Mutating a nanobody against a bacterial GIY-YIG protein

The target is a bacterial GIY-YIG domain-containing protein.

Target sequence: MPYTYILECADGSYYTGSTWNMARRLWEHQEGLGANYTAKRLPVRLVYCEECDRIDTAFQREKQIQGWSRKKKLALIASDMNQLHVLAECQNASHHENLHAD

Starting nanobody, numbered sequentially along the chain: DVQLVESGGGLVQPGGSLRLSCAYSGSTFRIDFIDWYRQAPGKERELVAGIDFDAPNEADSTNYADSVKGRFTISRDSAKNTVYLQMNSLKPEDTAVYYCNAVALINLWLYKYWGQGTQVTVSS

Every structure and outcome here comes from computational prediction and scoring of the interface, and none has been measured.

Problem 1. Each round mutates the parent, the best design so far, beginning with the starting nanobody. What comes of changing Lys112 to Ile in CDR3?

Solution. The variant is inferior by the score and is dropped. Lysine forms a salt bridge with target Glu31, which uncharged isoleucine cannot do. The binder shifts, bringing its Ile112 and Val103 against target Trp27, but this nonpolar contact apparently does not make up for the altered charge and position.

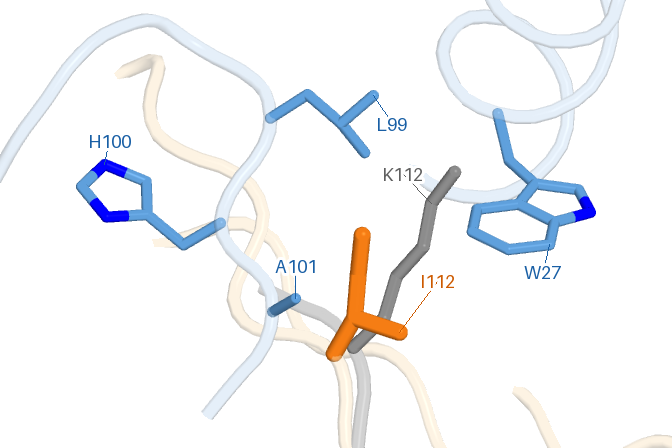
Lys112 to Ile, with the old side chain gray, the new one orange, and target Trp27, Leu99, His100 and Ala101 blue. The close-ups each come from a single predicted structure, whose polar contacts are dashed; only those that persist from model to model count as bonds in the text.

Problem 2. How does Leu108 to Ile, in CDR3, fare?

Solution. By the score it is inferior, and the parent stays. Leucine lies against Leu46 and Val47 on a target strand, whereas isoleucine keeps only Leu46 as the binder moves. Branching close to the backbone may fit this strand less well.

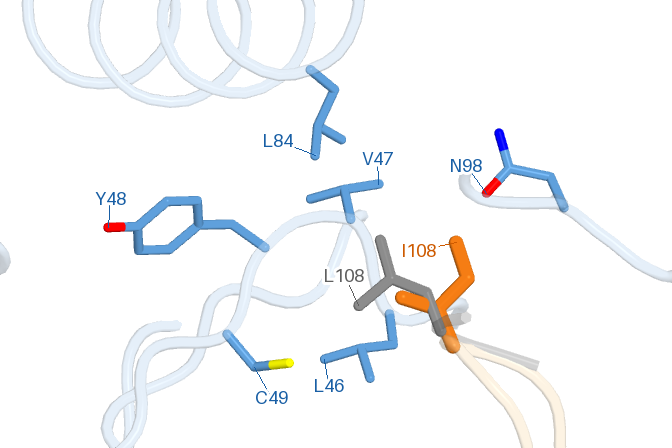
Leu108 to Ile, with target Leu46, Val47, Tyr48 and Cys49.

Problem 3. What about Leu108 to Phe?

Solution. The score is about level, so leucine remains. The ring keeps target Leu46 and Val47 and reaches on to Tyr48 and Cys49. There seems to be room for a larger hydrophobic group, but covering more of the strand brings no evident reward.

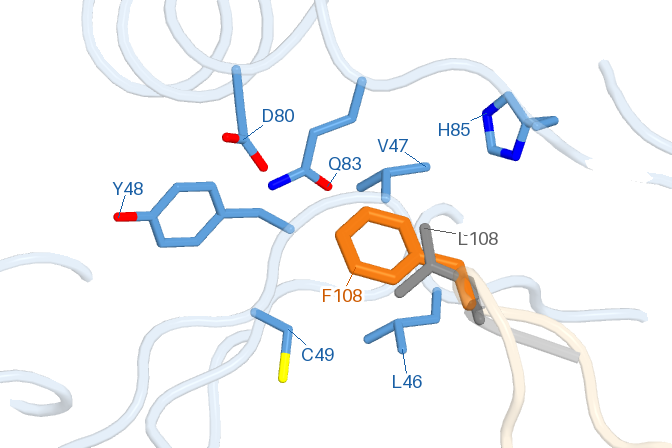
Leu108 to Phe, with target residues Leu46 through Cys49.

Problem 4. What is the effect of Asn107 to Val in CDR3?

Solution. Variant and parent are comparable by the score, and the parent is kept. Asparagine has no consistent partner, while valine meets target Leu84 and Ala88 in a shifted pose. This extra nonpolar contact appears to matter little.

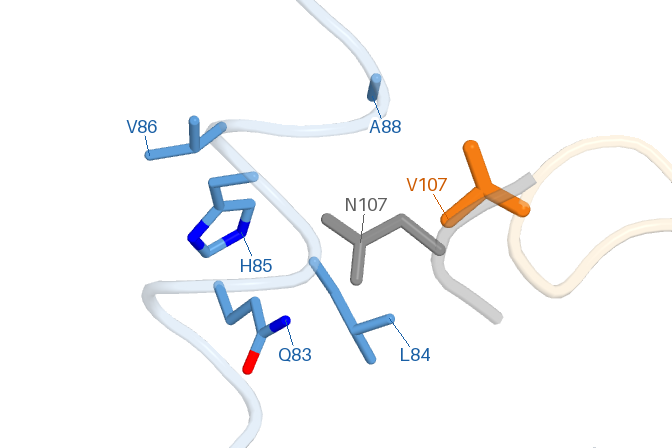
Asn107 to Val, with target Leu84, His85 and Ala88.

Problem 5. How does Phe33 to Tyr, in CDR1, compare with the parent?

Solution. It is far inferior by the score and is discarded. Phenylalanine nestles against Ala23, Arg24 and Trp27 on a target helix. With tyrosine, the binder cannot be placed reliably, perhaps because the added hydroxyl finds neither room nor a hydrogen-bond partner.

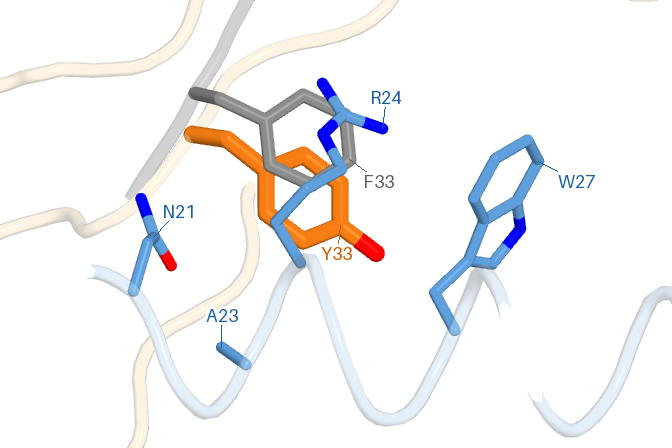
Phe33 to Tyr, with target Asn21, Ala23, Arg24 and Trp27.

Problem 6. What happens when Phe53 to Val in CDR2 accompanies Leu110 to Ile in CDR3?

Solution. The score rates the pair far inferior, and neither is kept. In the parent, Phe53 only grazes target Asn21, while Leu110 sits against target Ala23, Leu26 and Trp27. The variant yields no dependable pose. Disturbed packing on the helix is a plausible cause, but the two mutations cannot be separated.

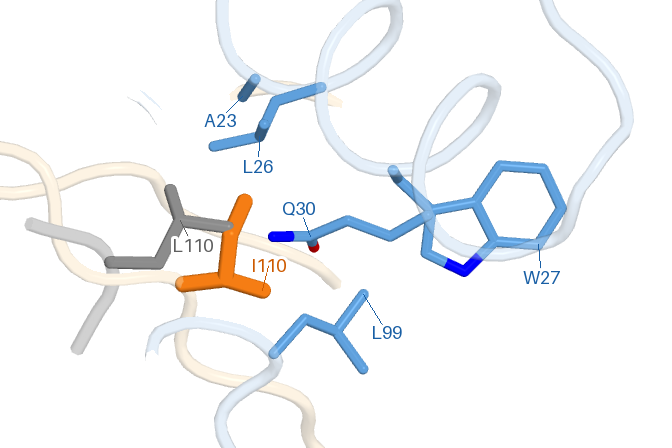
Leu110 to Ile, with target Ala23, Leu26, Trp27 and Gln30.

Problem 7. This round combines Leu105 to Asp and Asn107 to Tyr, both in CDR3. What results?

Solution. The combination is far inferior by the score, so the parent stands. Leu105 covers a hydrophobic patch of target Met22, Ala23 and Leu46, whereas Asn107 has no regular contact. No convincing complex emerges for the variant. Burying a charge on that patch is probably costly, though the tyrosine may contribute.

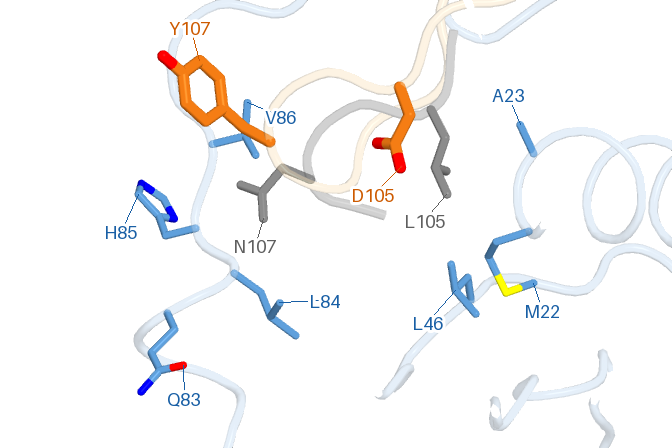
Leu105 to Asp and Asn107 to Tyr, laid onto the parent's pose, with target Met22, Ala23, Leu46 and Leu84.

Problem 8. Where does Asp32 to Met, in CDR1, leave the design?

Solution. It ends up far inferior by the score, and aspartate is retained. Asp32 rests against target Ala23, while the methionine variant's placement is uncertain. A short polar side chain may suit this spot or support the loop, but that contact alone does not explain so large a loss.

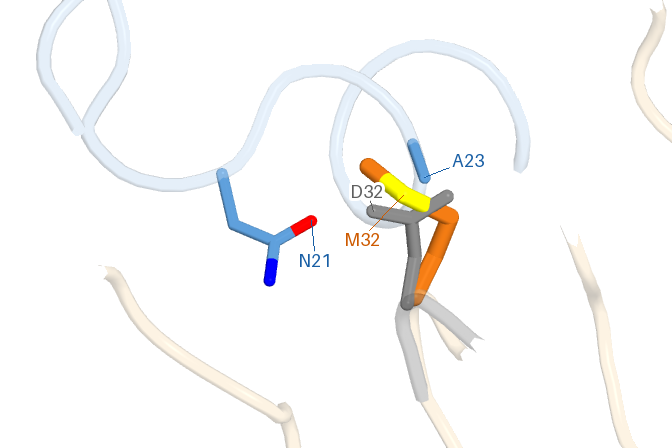
Asp32 to Met, laid onto the parent's pose, with target Asn21 and Ala23.

Problem 9. What does Leu105 to Ala do on its own?

Solution. It gives a far inferior design by the score and is set aside. The model no longer settles on a pose. Alanine is nonpolar but presumably too short to span target Met22, Ala23 and Leu46 as leucine does, suggesting that size matters here.

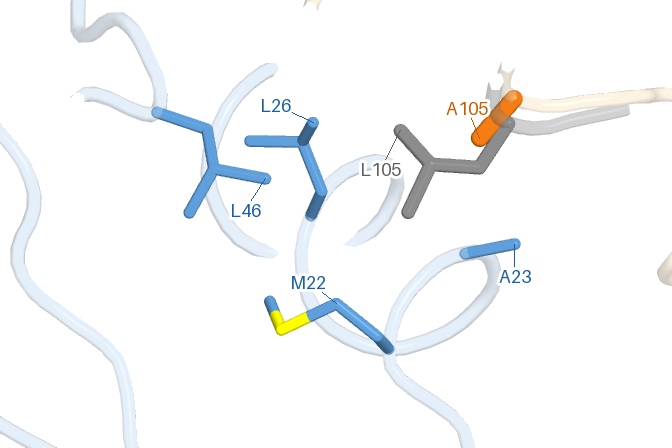
Leu105 to Ala, laid onto the parent's pose, with target Met22, Ala23, Leu26 and Leu46.

Problem 10. How do Ile34 to Met in CDR1 and Glu58 to Ile in CDR2 perform together?

Solution. This variant is superior by the score and becomes the parent. Position 34 only brushes target Arg24 before and after, and position 58 loses a faint contact with target Trp20. However, the pose shifts. Binder Asp54 gains a hydrogen bond to the backbone of target Met1, and another from its own backbone to target Asn21, while binder Pro56 settles on target Trp20. The benefit may come from this reseating of CDR2, and neither mutation can be credited alone.

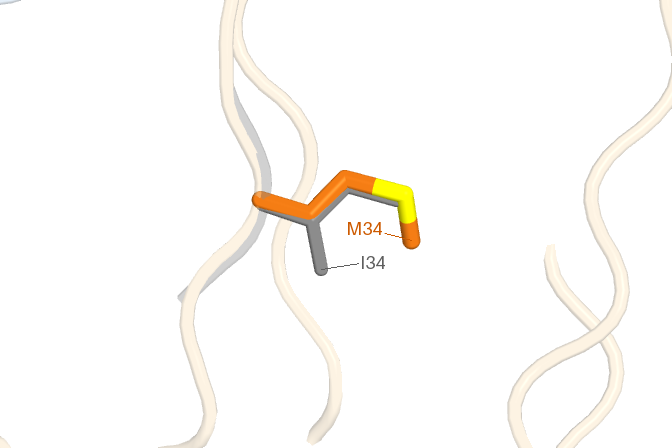
Ile34 to Met, with the old binder laid onto the new pose.

Problem 11. What follows from Tyr111 to Leu in CDR3?

Solution. By the score the mutation is superior, and it is carried forward. Neither side chain holds a lasting contact with the target, and the salt bridge from binder Lys112 to target Glu31 disappears. The contacts do not explain the gain, but they suggest that losing this bridge was not the whole story in round 1.

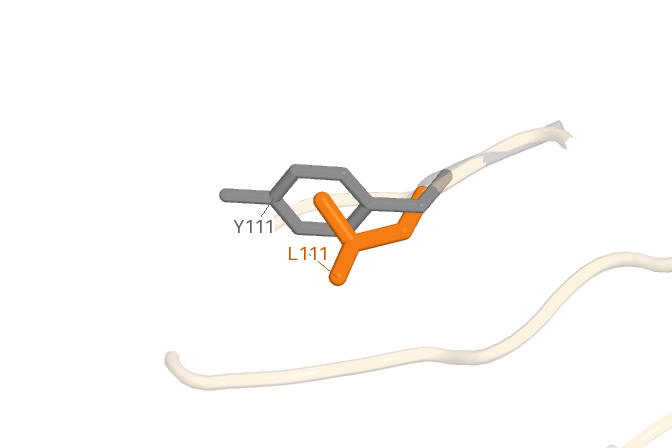
Tyr111 to Leu, with no target residue near enough to draw.

Problem 12. How does the design respond to Asn57 to Gly in CDR2?

Solution. It becomes far inferior by the score, so asparagine stays. Neither residue steadily touches the target, yet the binder moves and its Asp54 loses the hydrogen bonds that the parent makes to target Met1, Trp20 and Asn21. Glycine's flexibility may loosen the loop that positions Asp54.

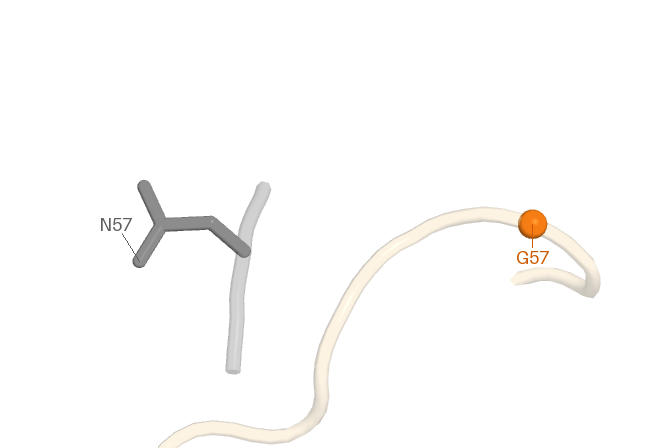
Asn57 to Gly, with the old binder laid onto the new pose.

Problem 13. What is the outcome of Trp109 to Glu in CDR3?

Solution. Glutamate is superior by the score and joins the parent. Position 109 has no stable target partner in either design, so contacts offer no explanation. Possibly a charged group suits a solvent-facing position better than a large aromatic ring.

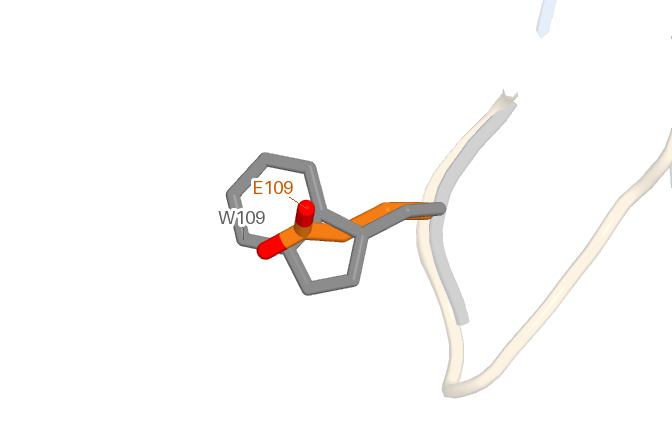
Trp109 to Glu, with no target residue in drawing range.

Problem 14. Suppose Asp54 to Gln in CDR2 is paired with Asn107 to Ser in CDR3. How do they fare?

Solution. The pair is inferior by the score and is not adopted. The pose shifts, and Asp54's hydrogen bonds to target Met1, Trp20 and Asn21 give way to a glancing contact between glutamine and Met1. Position 107 remains disengaged. The longer, neutral glutamine is the likelier cause, although this round does not isolate it.

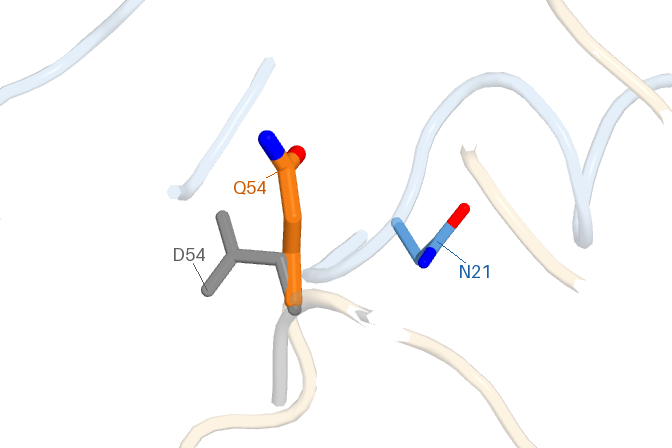
Asp54 to Gln, with target Asn21 and the old binder laid onto the new pose.

Problem 15. What does Leu105 to Ser bring?

Solution. The score finds it far inferior, leaving the parent unchanged. Leucine's contacts with target Met22, Ala23 and Leu46 are replaced by a complex too uncertain to interpret. Small, polar serine likely leaves the patch uncovered, consistent with the alanine and aspartate variants.

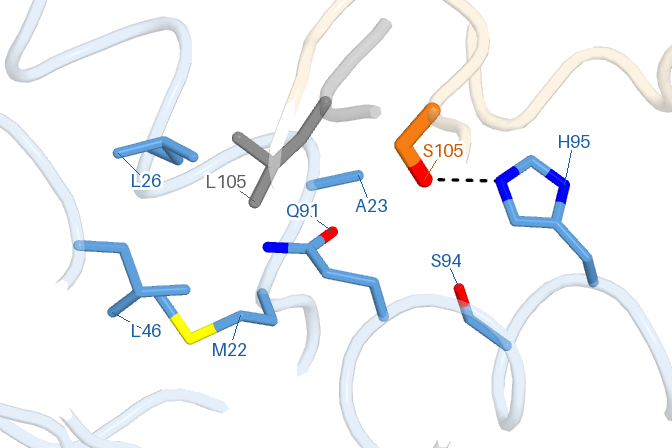
Leu105 to Ser, with target Met22, Ala23, Leu26 and Leu46.

Problem 16. How do Leu105 to Ile and Leu108 to Phe work in combination?

Solution. Together they are inferior by the score, and both leucines stay. Ile105 holds target Met22 and Ala23 but loses Leu46. Phe108 keeps target Leu46 and Val47 and adds Tyr48, Cys49 and Cys90. Because Phe108 alone was neutral in an earlier parent, suspicion falls on the shape of Ile105, without proof.

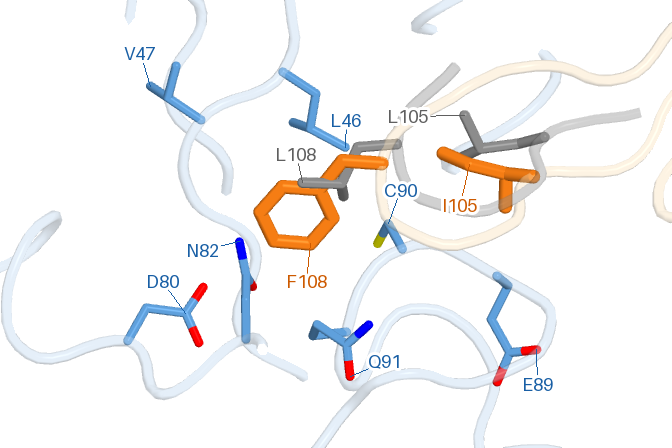
Leu105 to Ile and Leu108 to Phe, with target Leu46, Val47 and Cys90.

Problem 17. What happens with Asn107 to Gln?

Solution. The score is essentially unchanged, and the parent is retained. Where asparagine has no steady partner, the longer glutamine just reaches target Ala88, and binder Leu108 picks up target Leu84. As with valine, contact in this region seems to add little.

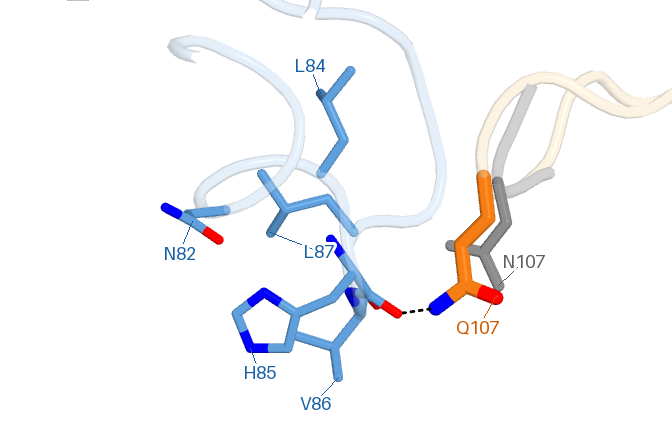
Asn107 to Gln, with target Asn82, Leu84, His85 and Val86.

The best design overall is the one from round 13, carrying Ile34 to Met, Glu58 to Ile, Trp109 to Glu and Tyr111 to Leu. It is far superior to the start by the score, and its interface is predicted with confidence.

Final sequence: DVQLVESGGGLVQPGGSLRLSCAYSGSTFRIDFMDWYRQAPGKERELVAGIDFDAPNIADSTNYADSVKGRFTISRDSAKNTVYLQMNSLKPEDTAVYYCNAVALINLELLKYWGQGTQVTVSS

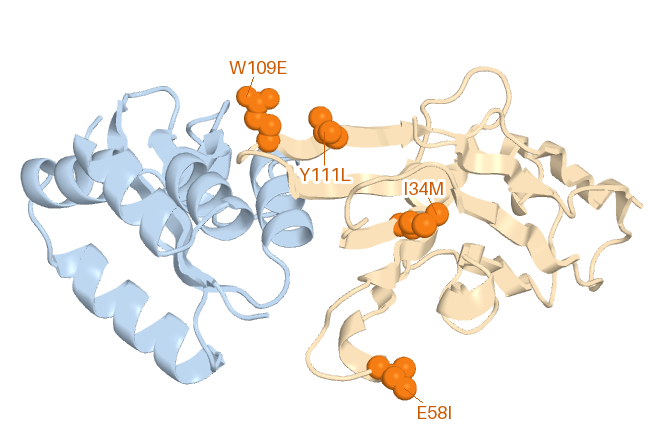
The final complex, with the target pale blue, the binder pale orange and the side chains that differ from the start as orange spheres.

Against this target, the predictions favor a closely fitted hydrophobic center. Binder Phe33 and Leu110 cover the target helix around Ala23 and Trp27, Leu105 spans target Met22, Ala23 and Leu46, and Leu108 lies along the adjoining strand. Among the residues tried, phenylalanine is preferred at binder position 33 and leucine at 105, while 108 accepts either.

They also favor polar contacts around that center. Binder Asp35 and Asp52, neither of which was varied, pair with target Arg24. Binder Asp32 sits by target Asn21 and Ala23, Asp54 hydrogen-bonds to target Met1, Trp20 and Asn21, and Pro56 rests on target Trp20.

The predictions argue against small or charged residues at binder position 105, tyrosine at 33, methionine at 32, glycine at 57 and isoleucine at 108 or 112. Isoleucine at 105 or 110 and glutamine at 54 are also suspect, though each was tried only with another mutation. The favored designs preserve the main contact residues and vary positions that touch the target little or not at all, while keeping CDR2 seated.